# Walking through a nanobody interface with TraE

The nanobody studied here covers a patch of the plasmid conjugative transfer protein TraE made up of a helix bearing two glutamates, a nearby strand, and loop residues that include the end of the chain. All structures and binding effects below come from computation, and none has been tested by experiment.

Target sequence: MVVSGACAQSRPGVRGMRESRYRSLLAETLWRRNLWMAVALAMAVSNMGLAYWVINTDVREKTIVIPPVFEKTFWVHGDEVSPEYLEQMAVFFASLALTYNPDNIDHQVGLFLRYADSKSYGALAAKLQGDAQKIKRNRLSSVFYPQEIRLKGQQAALTGQLTTLVGNKQTEQRQARFLIRFVYRDGRLFVSKFTEVQDSANPFATDGDTAEPES

Starting nanobody: AVQLQASGGGFVQPGGSLRLSCAASGFTFSSYLMGWFRQAPGKEREFVSAISLAGLLPYYADSVKGRFTISRDNSKNTVYLQMNSLRAEDTATYYCARAKYSDSRYSYLPERYGVWGQGTQVTVSS

Predicted starting complex, target first:
């Protein structure tokens, strides 16, 4: 049986070293090119990711493109906005006008008056700024907790608990009802009236309309 | 077709939690007050909770205040009822309903609701 000694490898000699060095230089050059190409690709992907992020953060345009429910409510009457938007704005305006302390009332009134209808601005400003002076002078605070809302056309009636404080001591807690009348003009919602009402059955009677059914 | 599909019911031990969902289709969801009612076998339908159009004004029966939380997601046309600290007396079929009117007054009355879901069973048992 012949034992094969062919497994012992003789070294290629000097030629092998020259070929190995030459291949090493080529591999280093190609490897560096591929590395820079990989870096460039990574930067391109990052830029595309950032561009995608920027496009997706523009929420305004997406809201405009797909509003069939909002369009139906919005376009049906021209001058009227959807009831759920009126609810949001009614609660917001109540918080500005009815939840305050002496330190923030000027700010609250200022925000409220930015939404006042131009025809009603003078009356709203006189009432709210006059109340603000009384609030600061007497150190009054107030919190309004809305409990019930009624919507009729472009009007909202909020019923809730009004808590009044002098300094840090509660002095009064009562049920109160407020009527807010809206006007939609030039793509924007304005307040034309904000007043406390006493008639819980028909808070909208100031328009001459009869109340919704009482059942 | 107007549809309300309630889901999320099941069996739970006393003190456990469940979250009910009611998926709405076929109408403008954000324009309607939504409610939850329940009915145990042999009993009348009982008001559980209701929620205003934008979700800002929740209403609760006294028996569930502090334990149940109603919410809605108008982008998903879904109203939810998170039920915590469940008791044996909460065992019932739970129905979601769409109110006839936007007025939140009398939202505890079943007569104020014009569209009803099929219901989902909630069973609280040790």
């Amino acid at each position: 049986m012949v034992v094969s000694g062919a497994c012992a490898q003789s070294r290629p000699g000097v030629r092998g070293m020259r070929e190995s060095r030459y291949r090493s230089l080529l591999a280093e050059t190609l490897w560096r090119r591929n590395l820079w190409m990989a870096v460039a690709l990574a930067m391109a992907v990052s830029n595309m990711g950032l561009a995608y992020w920027v496009i997706n953060t523009d929420v305004r345009e997406k809201t405009i493109v797909i509003p069939p429910v909002f369009e139906k409510t919005f376009w049906v009457h021209g001058d009227e906005v959807s009831p759920e938007y009126l609810e949001q704005m009614a609660v917001f305006f109540a918080s500005l006008a009815l939840t305050y302390n002496p330190d923030n009332i000027d700010h609250q009134v200022g925000l409220f008056l930015r939404y006042a209808d131009s025809k009603s601005y003078g009356a709203l400003a006189a009432k709210l700024q006059g109340d603000a002076q009384k609030i600061k002078r007497n150190r009054l605070s107030s919190v309004f907790y809305p409990q019930e809302i009624r919507l009729k056309g472009q009007q909202a009636a909020l019923t809730g608990q009004l808590t009044t404080l002098v300094g840090n001591k509660q002095t009064e807690q009562r049920q109160a009802r407020f009527l807010i009348r809206f006007v939609y003009r030039d793509g924007r919602l304005f307040v034309s009236k904000f007043t406390e009402v006493q008639d819980s059955a028909n808070p909208f009677a100031t328009d001459g309309d009869t109340a919704e059914p009482e059942s | 077709a107007v549809q309300l599909q309630a889901s999320g019911g099941g069996f739970v031990q006393p003190g456990g939690s469940l979250r009910l969902s009611c998926a709405a289709s076929g109408f403008t969801f954000s324009s309607y007050l939504m409610g939850w009612f329940r009915q145990a076998p042999g009993k009348e339908r009982e008001f559980v909770s209701a929620i205003s159009l934008a979700g800002l004004l929740p209403y609760y029966a006294d028996s569930v205040k502090g334990r149940f939380t109603i919410s809605r997601d108008n982008s998903k046309n879904t109203v939810y009822l998170q039920m915590n600290s469940l008791r044996a007396e909460d065992t019932a079929t739970y129905y979601c309903a769409r109110a006839k009117y936007s007025d939140s007054r009398y939202s505890y009355l079943p007569e104020r609701y014009g569209v009803w879901g099929q219901g989902t069973q909630v069973t609280v048992s040790s």

Of the binder's three recognition loops, CDR1 lies beside target E84. CDR2 gathers hydrogen bonds around target E87 on the helix and reaches across to the strand, while CDR3 follows target E148 to R150 and meets the tail. Each step mutates the best design so far, called the template.

## Step 1: S30H + L53R

In CDR1, binder S30 hydrogen-bonds to target E84. In CDR2, L53 rests against target P83 and E84, and its backbone bonds to E87. Following S30H + L53R, TraE is predicted to be bound far worse than by the template, so both mutations are dropped.

The variant cannot be placed reliably, leaving no new contacts to inspect. Arginine may look attractive near glutamates, but it could be a poor substitute for leucine's nonpolar contact with proline. Either mutation could be responsible.

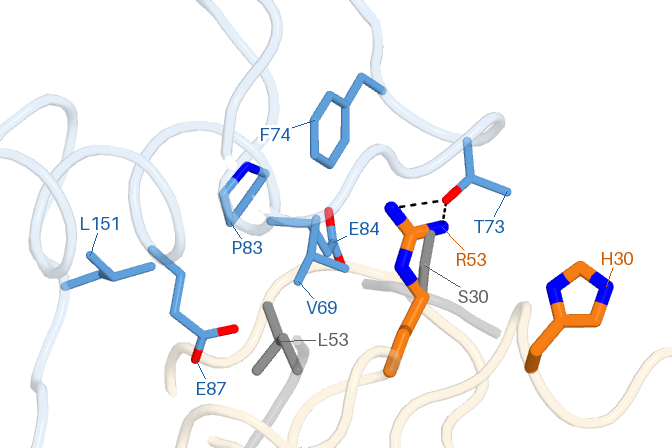
Binder L53R and S30H near target P83, E84 and E87, with old side chains in gray, new ones in orange and target residues in blue. Only one of the repeated predictions is pictured each time, with dashes for its possible hydrogen bonds; the text goes by what most predictions agree on, which may be fewer bonds.

## Step 2: A54Y

Binder A54 in CDR2 nestles against target E84, E87 and Q88, with a backbone hydrogen bond to E87. The computed verdict on A54Y is that it strongly destabilizes binding, and alanine stays.

No dependable complex emerges. Alanine's methyl group probably occupies a space against the helix that is too small for an aromatic ring.

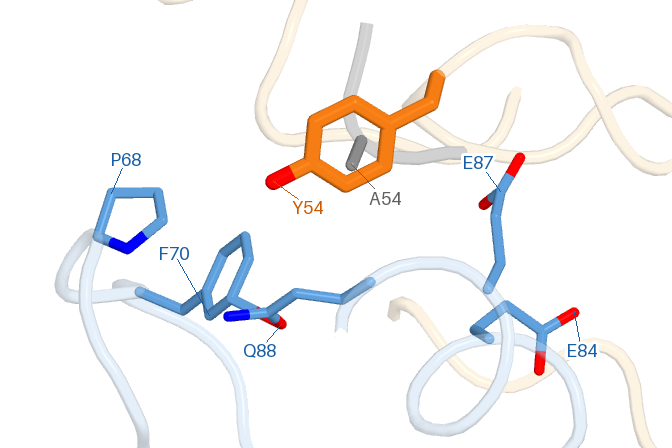
Binder A54Y beside target E84, E87 and Q88.

## Step 3: L57W + S104V + R105K

Binder L57 in CDR2 lies on target P146, E148 and I149. In CDR3, S104 hydrogen-bonds to the backbone of target I149, while R105 contacts target E148, bonds to the S200 backbone and forms a salt bridge with E214. In the model, L57W + S104V + R105K appears highly detrimental to binding and is discarded.

The variant's position is uncertain. All three mutations alter contacts with the strand, so none can be singled out.

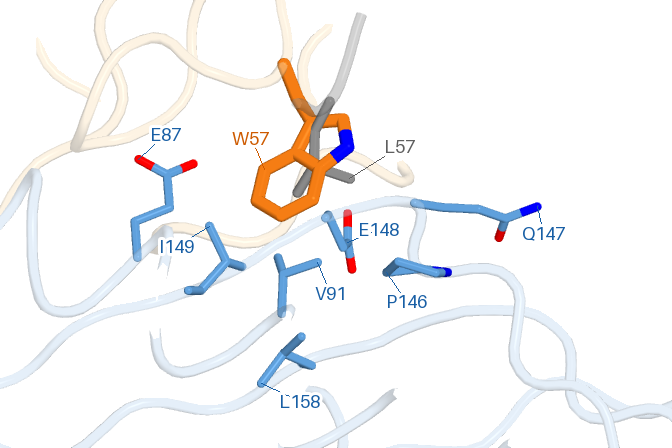
Binder L57W near target P146, E148 and I149.

## Step 4: S30G + L109R

Binder S30 bonds to target E84, whereas L109 in CDR3 has no lasting contact with TraE. After S30G + L109R, the nanobody is expected to bind more tightly, and this variant becomes the template.

G30 only brushes target E84, and R109 grazes S215. Glycine might relax CDR1, or arginine might suit the acidic tail, but such light contacts do not explain the gain.

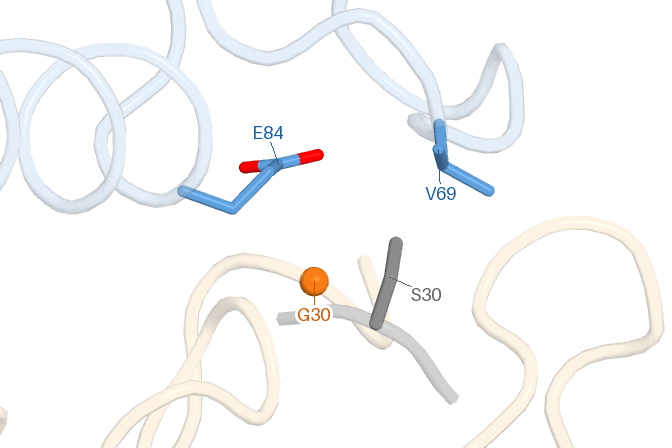
Binder S30G near target V69 and E84.

## Step 5: G30S + R105A

Binder G30 skims target E84. In this template, R105 lies against target E148 and R150, despite sharing the latter's positive charge. Benchmarked against the template, G30S + R105A ranks far lower for predicted binding and is set aside.

No trustworthy binding arrangement is found. Since the starting design sat on TraE with S30, losing the long arginine side chain is the likelier cause, although it is not isolated here.

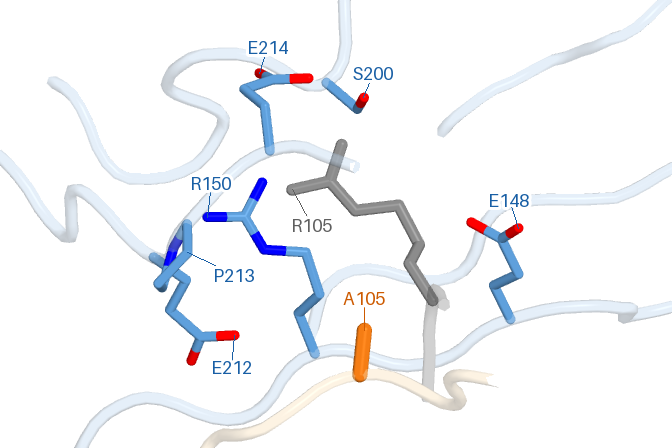
Binder R105A, overlaid on the template's pose, near target E148, R150 and E214.

## Step 6: R105E

This mutation reverses the charge of binder R105, which lies across target E148 and R150. Following R105E, TraE is predicted to be bound worse, so arginine remains.

E105 gains a salt bridge with target R150 but loses the packing on E148. Elsewhere, binder R112 loses a hydrogen bond to the target P213 backbone, and binder D103 no longer sits near the like-charged E212. With several target glutamates nearby, one favorable charge pair probably cannot make up for the lost contacts and an extra acid.

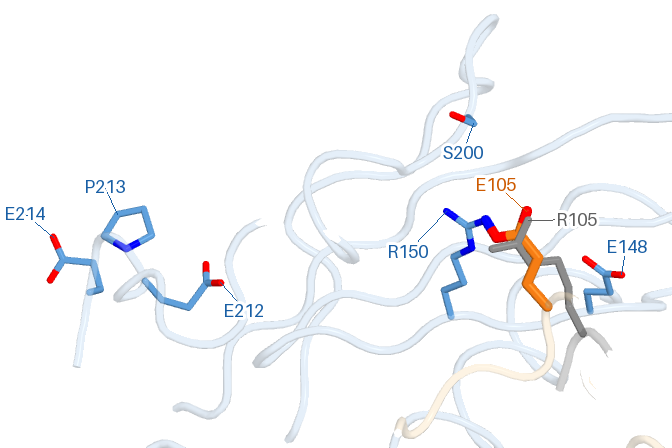
Binder R105E among target E148, R150, E212 and E214.

## Step 7: S31M + D103E + R105Y

Binder S31 in CDR1 lightly contacts target W75, P83 and E84. D103 in CDR3 forms a salt bridge with target R150 and touches E212, while R105 spans E148 and R150. The modeled verdict on S31M + D103E + R105Y is severe destabilization of binding, and the template stands.

The new contacts cannot be determined. A longer acid could misalign the salt bridge, but either of the other mutations might matter as much.

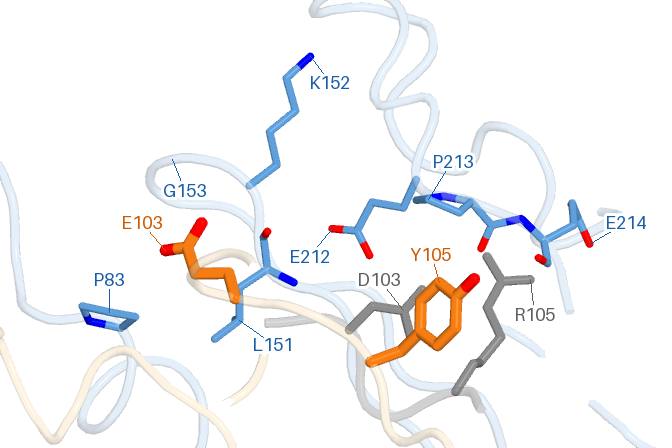
Binder R105Y and D103E, overlaid on the template's pose, with target L151, E212 and E214.

## Step 8: L53Y + A54N + D103K

Binder L53 and A54 press against the helix and bond to target E87 through their backbones, while D103 pairs with target R150. L53Y + A54N + D103K appears very harmful to predicted binding and is not kept.

The model settles on no convincing complex. Plausibly, the larger CDR2 residues crowd the helix, or lysine turns attraction to R150 into repulsion.

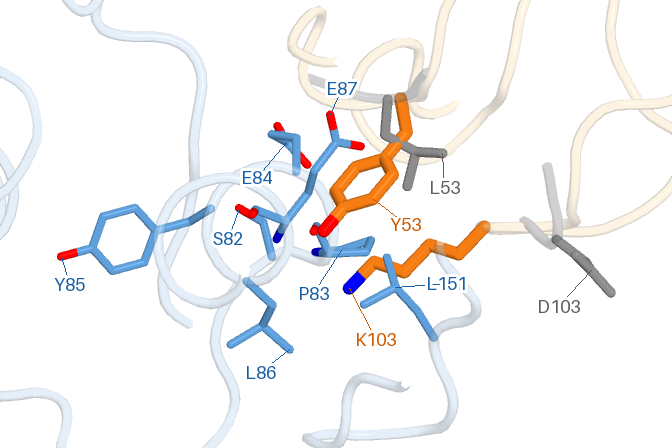
Binder D103K and L53Y, overlaid on the template's pose, with target P83, E84, E87 and L151.

## Step 9: R105N + Y106N + R109K

In CDR3, binder R105 rests on target E148 and R150, Y106 hydrogen-bonds to E214, and R109 grazes S215. After R105N + Y106N + R109K, the nanobody is expected to bind more loosely, so the template is retained.

N105 just reaches target E148, and neither N106 nor K109 keeps a steady contact. Binder R112 again loses its bond to target P213. The loss likely reflects a weaker hold on both strand and tail.

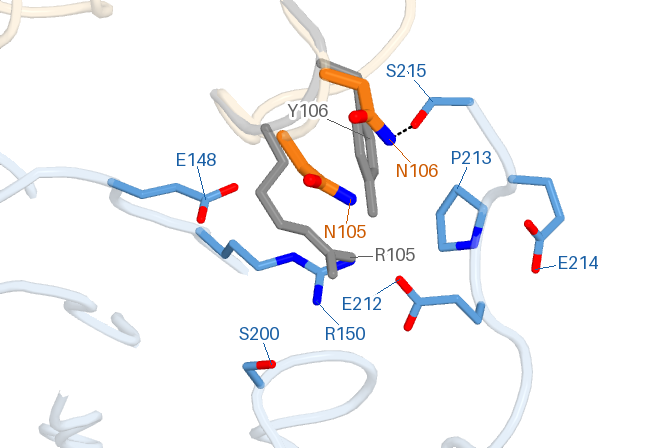
Binder R105N and Y106N near target E148, R150 and E214.

## Step 10: S104T

Binder S104 bonds to the backbone of target I149 through both its own backbone and its hydroxyl group. Compared with the template, S104T ranks higher for predicted binding and is carried forward.

T104 makes the same hydrogen bonds, so contacts alone do not explain the gain. Threonine's branched side chain favors an extended backbone and may steady the pairing with the strand.

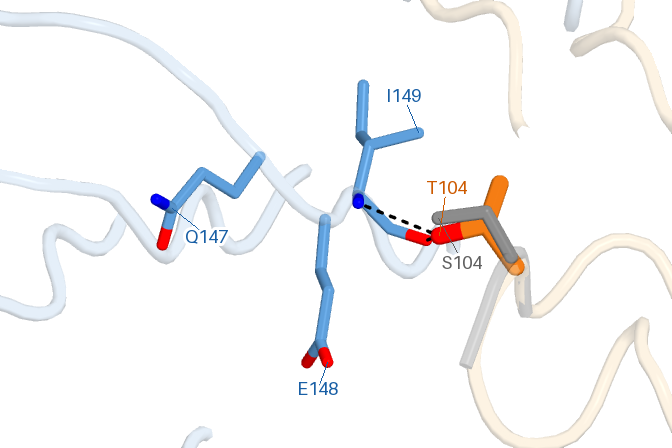
Binder S104T beside target Q147, E148 and I149.

## Step 11: S31F + A54S + L56T

Binder S31 skims target W75, P83 and E84, and A54 sits against the helix. L56 in CDR2 covers target E87, Q88 and V91, with a backbone bond to E87. Following S31F + A54S + L56T, predicted binding is far worse, and all three are dropped.

Without a reliable placement, the cause is open. New hydroxyl groups may spoil CDR2's close packing, or phenylalanine may be too bulky.

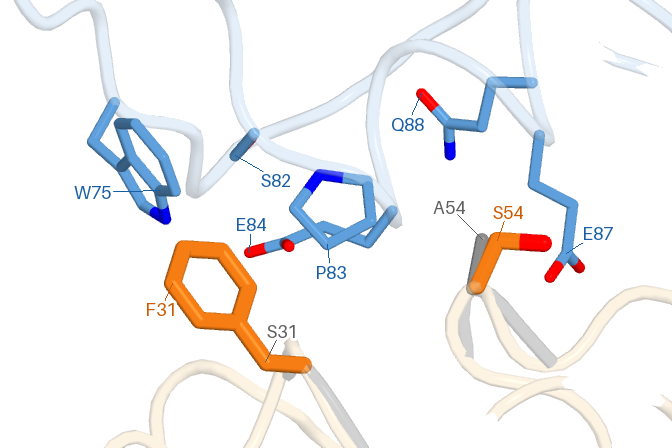
Binder S31F and A54S, overlaid on the template's pose, near target W75, E84 and E87.

## Step 12: S31G + S107F

Binder S31 lies at the fringe of target W75, P83 and E84, and S107 in CDR3 makes no persistent contact. S31G + S107F appears inconsequential for modeled binding, so the template is unchanged.

G31 still brushes target P83 and E84, while F107 finds no steady partner. Neither side chain seems to contribute much.

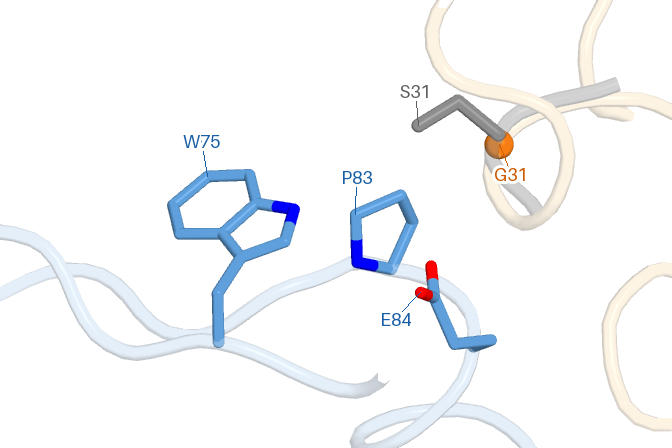
Binder S31G near target W75, P83 and E84.

## Step 13: A54K + S102V + R112W

Binder A54 abuts target E84, E87 and Q88. In CDR3, S102 lightly touches target I149, L151 and E212, and R112 bonds to the P213 backbone. After A54K + S102V + R112W, the nanobody is expected to bind far more loosely, and the variant is rejected.

No credible complex results. Lysine may be too large for position 54 despite the nearby acids, echoing step 2, though the CDR3 mutations could also contribute.

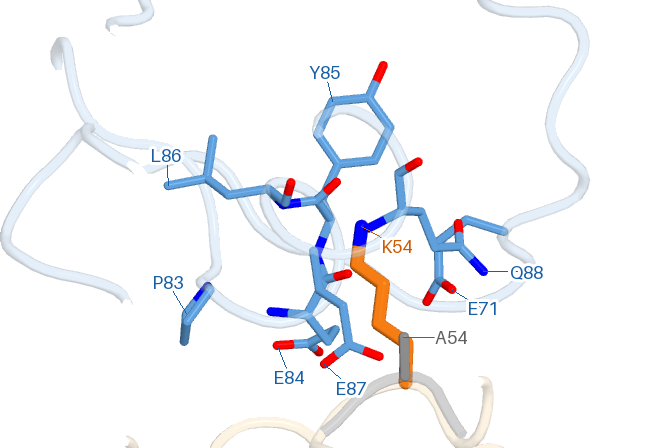
Binder A54K, overlaid on the template's pose, near target E84, E87 and Q88.

## Step 14: S31G + A99G + S102Y

Binder S31 grazes target W75, P83 and E84. In CDR3, A99 has no stable target contact, and S102 only just meets I149, L151 and E212. Benchmarked against the template, S31G + A99G + S102Y ranks higher for predicted binding and is adopted.

Y102 packs against target P83 and L151 and adds a backbone-to-backbone hydrogen bond with L151, linking helix and strand. G31 stays peripheral, and G99 has no steady contact. Tyrosine offers a plausible explanation, but its effect is not separated from those of the glycines.

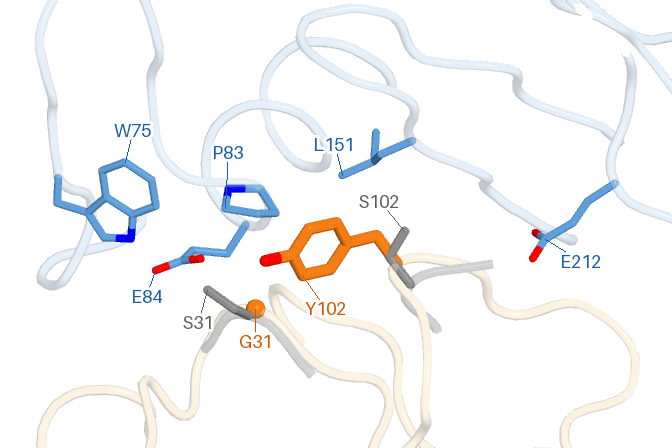
Binder S102Y and S31G near target W75, P83, E84 and L151.

## What TraE wants from a binder

The best design carries S30G + S31G + A99G + S102Y + S104T + L109R. It is predicted to bind far better than the starting nanobody, and its interface is modeled with confidence.

Final nanobody: AVQLQASGGGFVQPGGSLRLSCAASGFTFGGYLMGWFRQAPGKEREFVSAISLAGLLPYYADSVKGRFTISRDNSKNTVYLQMNSLRAEDTATYYCARGKYYDTRYSYRPERYGVWGQGTQVTVSS

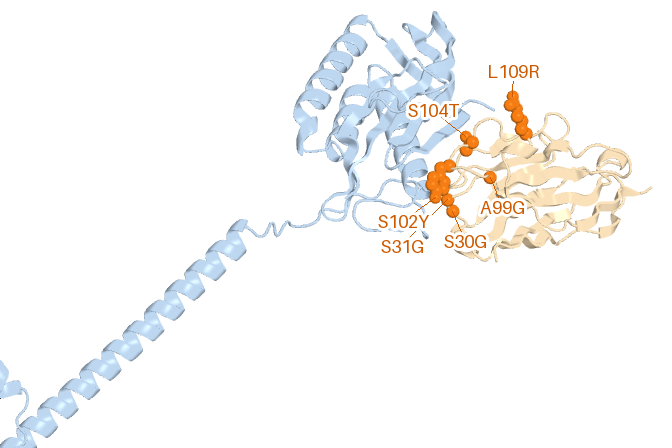
The final complex, with TraE in pale blue, the binder in pale orange and side chains that differ from the start as orange spheres.

On the helix, the predictions favor leaving CDR2 intact: binder S52 and the backbones of L53, A54 and L56 bond to target E87, with a small alanine at 54 and nonpolar leucines around it. Binder L57 and Y59 extend this surface onto the strand.

Along the strand, they favor backbone pairing with target I149 and L151, with threonine at binder position 104. The best model also has an aromatic ring at 102, aspartate at 103 facing target R150, and arginines at 105 and 109 toward the acidic tail. Glycine suffices at 30 and 31.

The predictions argue against bulk at binder position 54 and an acid at 105. Less certainly, because those mutations came in groups, they also discourage replacing the CDR2 leucines or D103, or stripping away CDR3's contacts with the tail.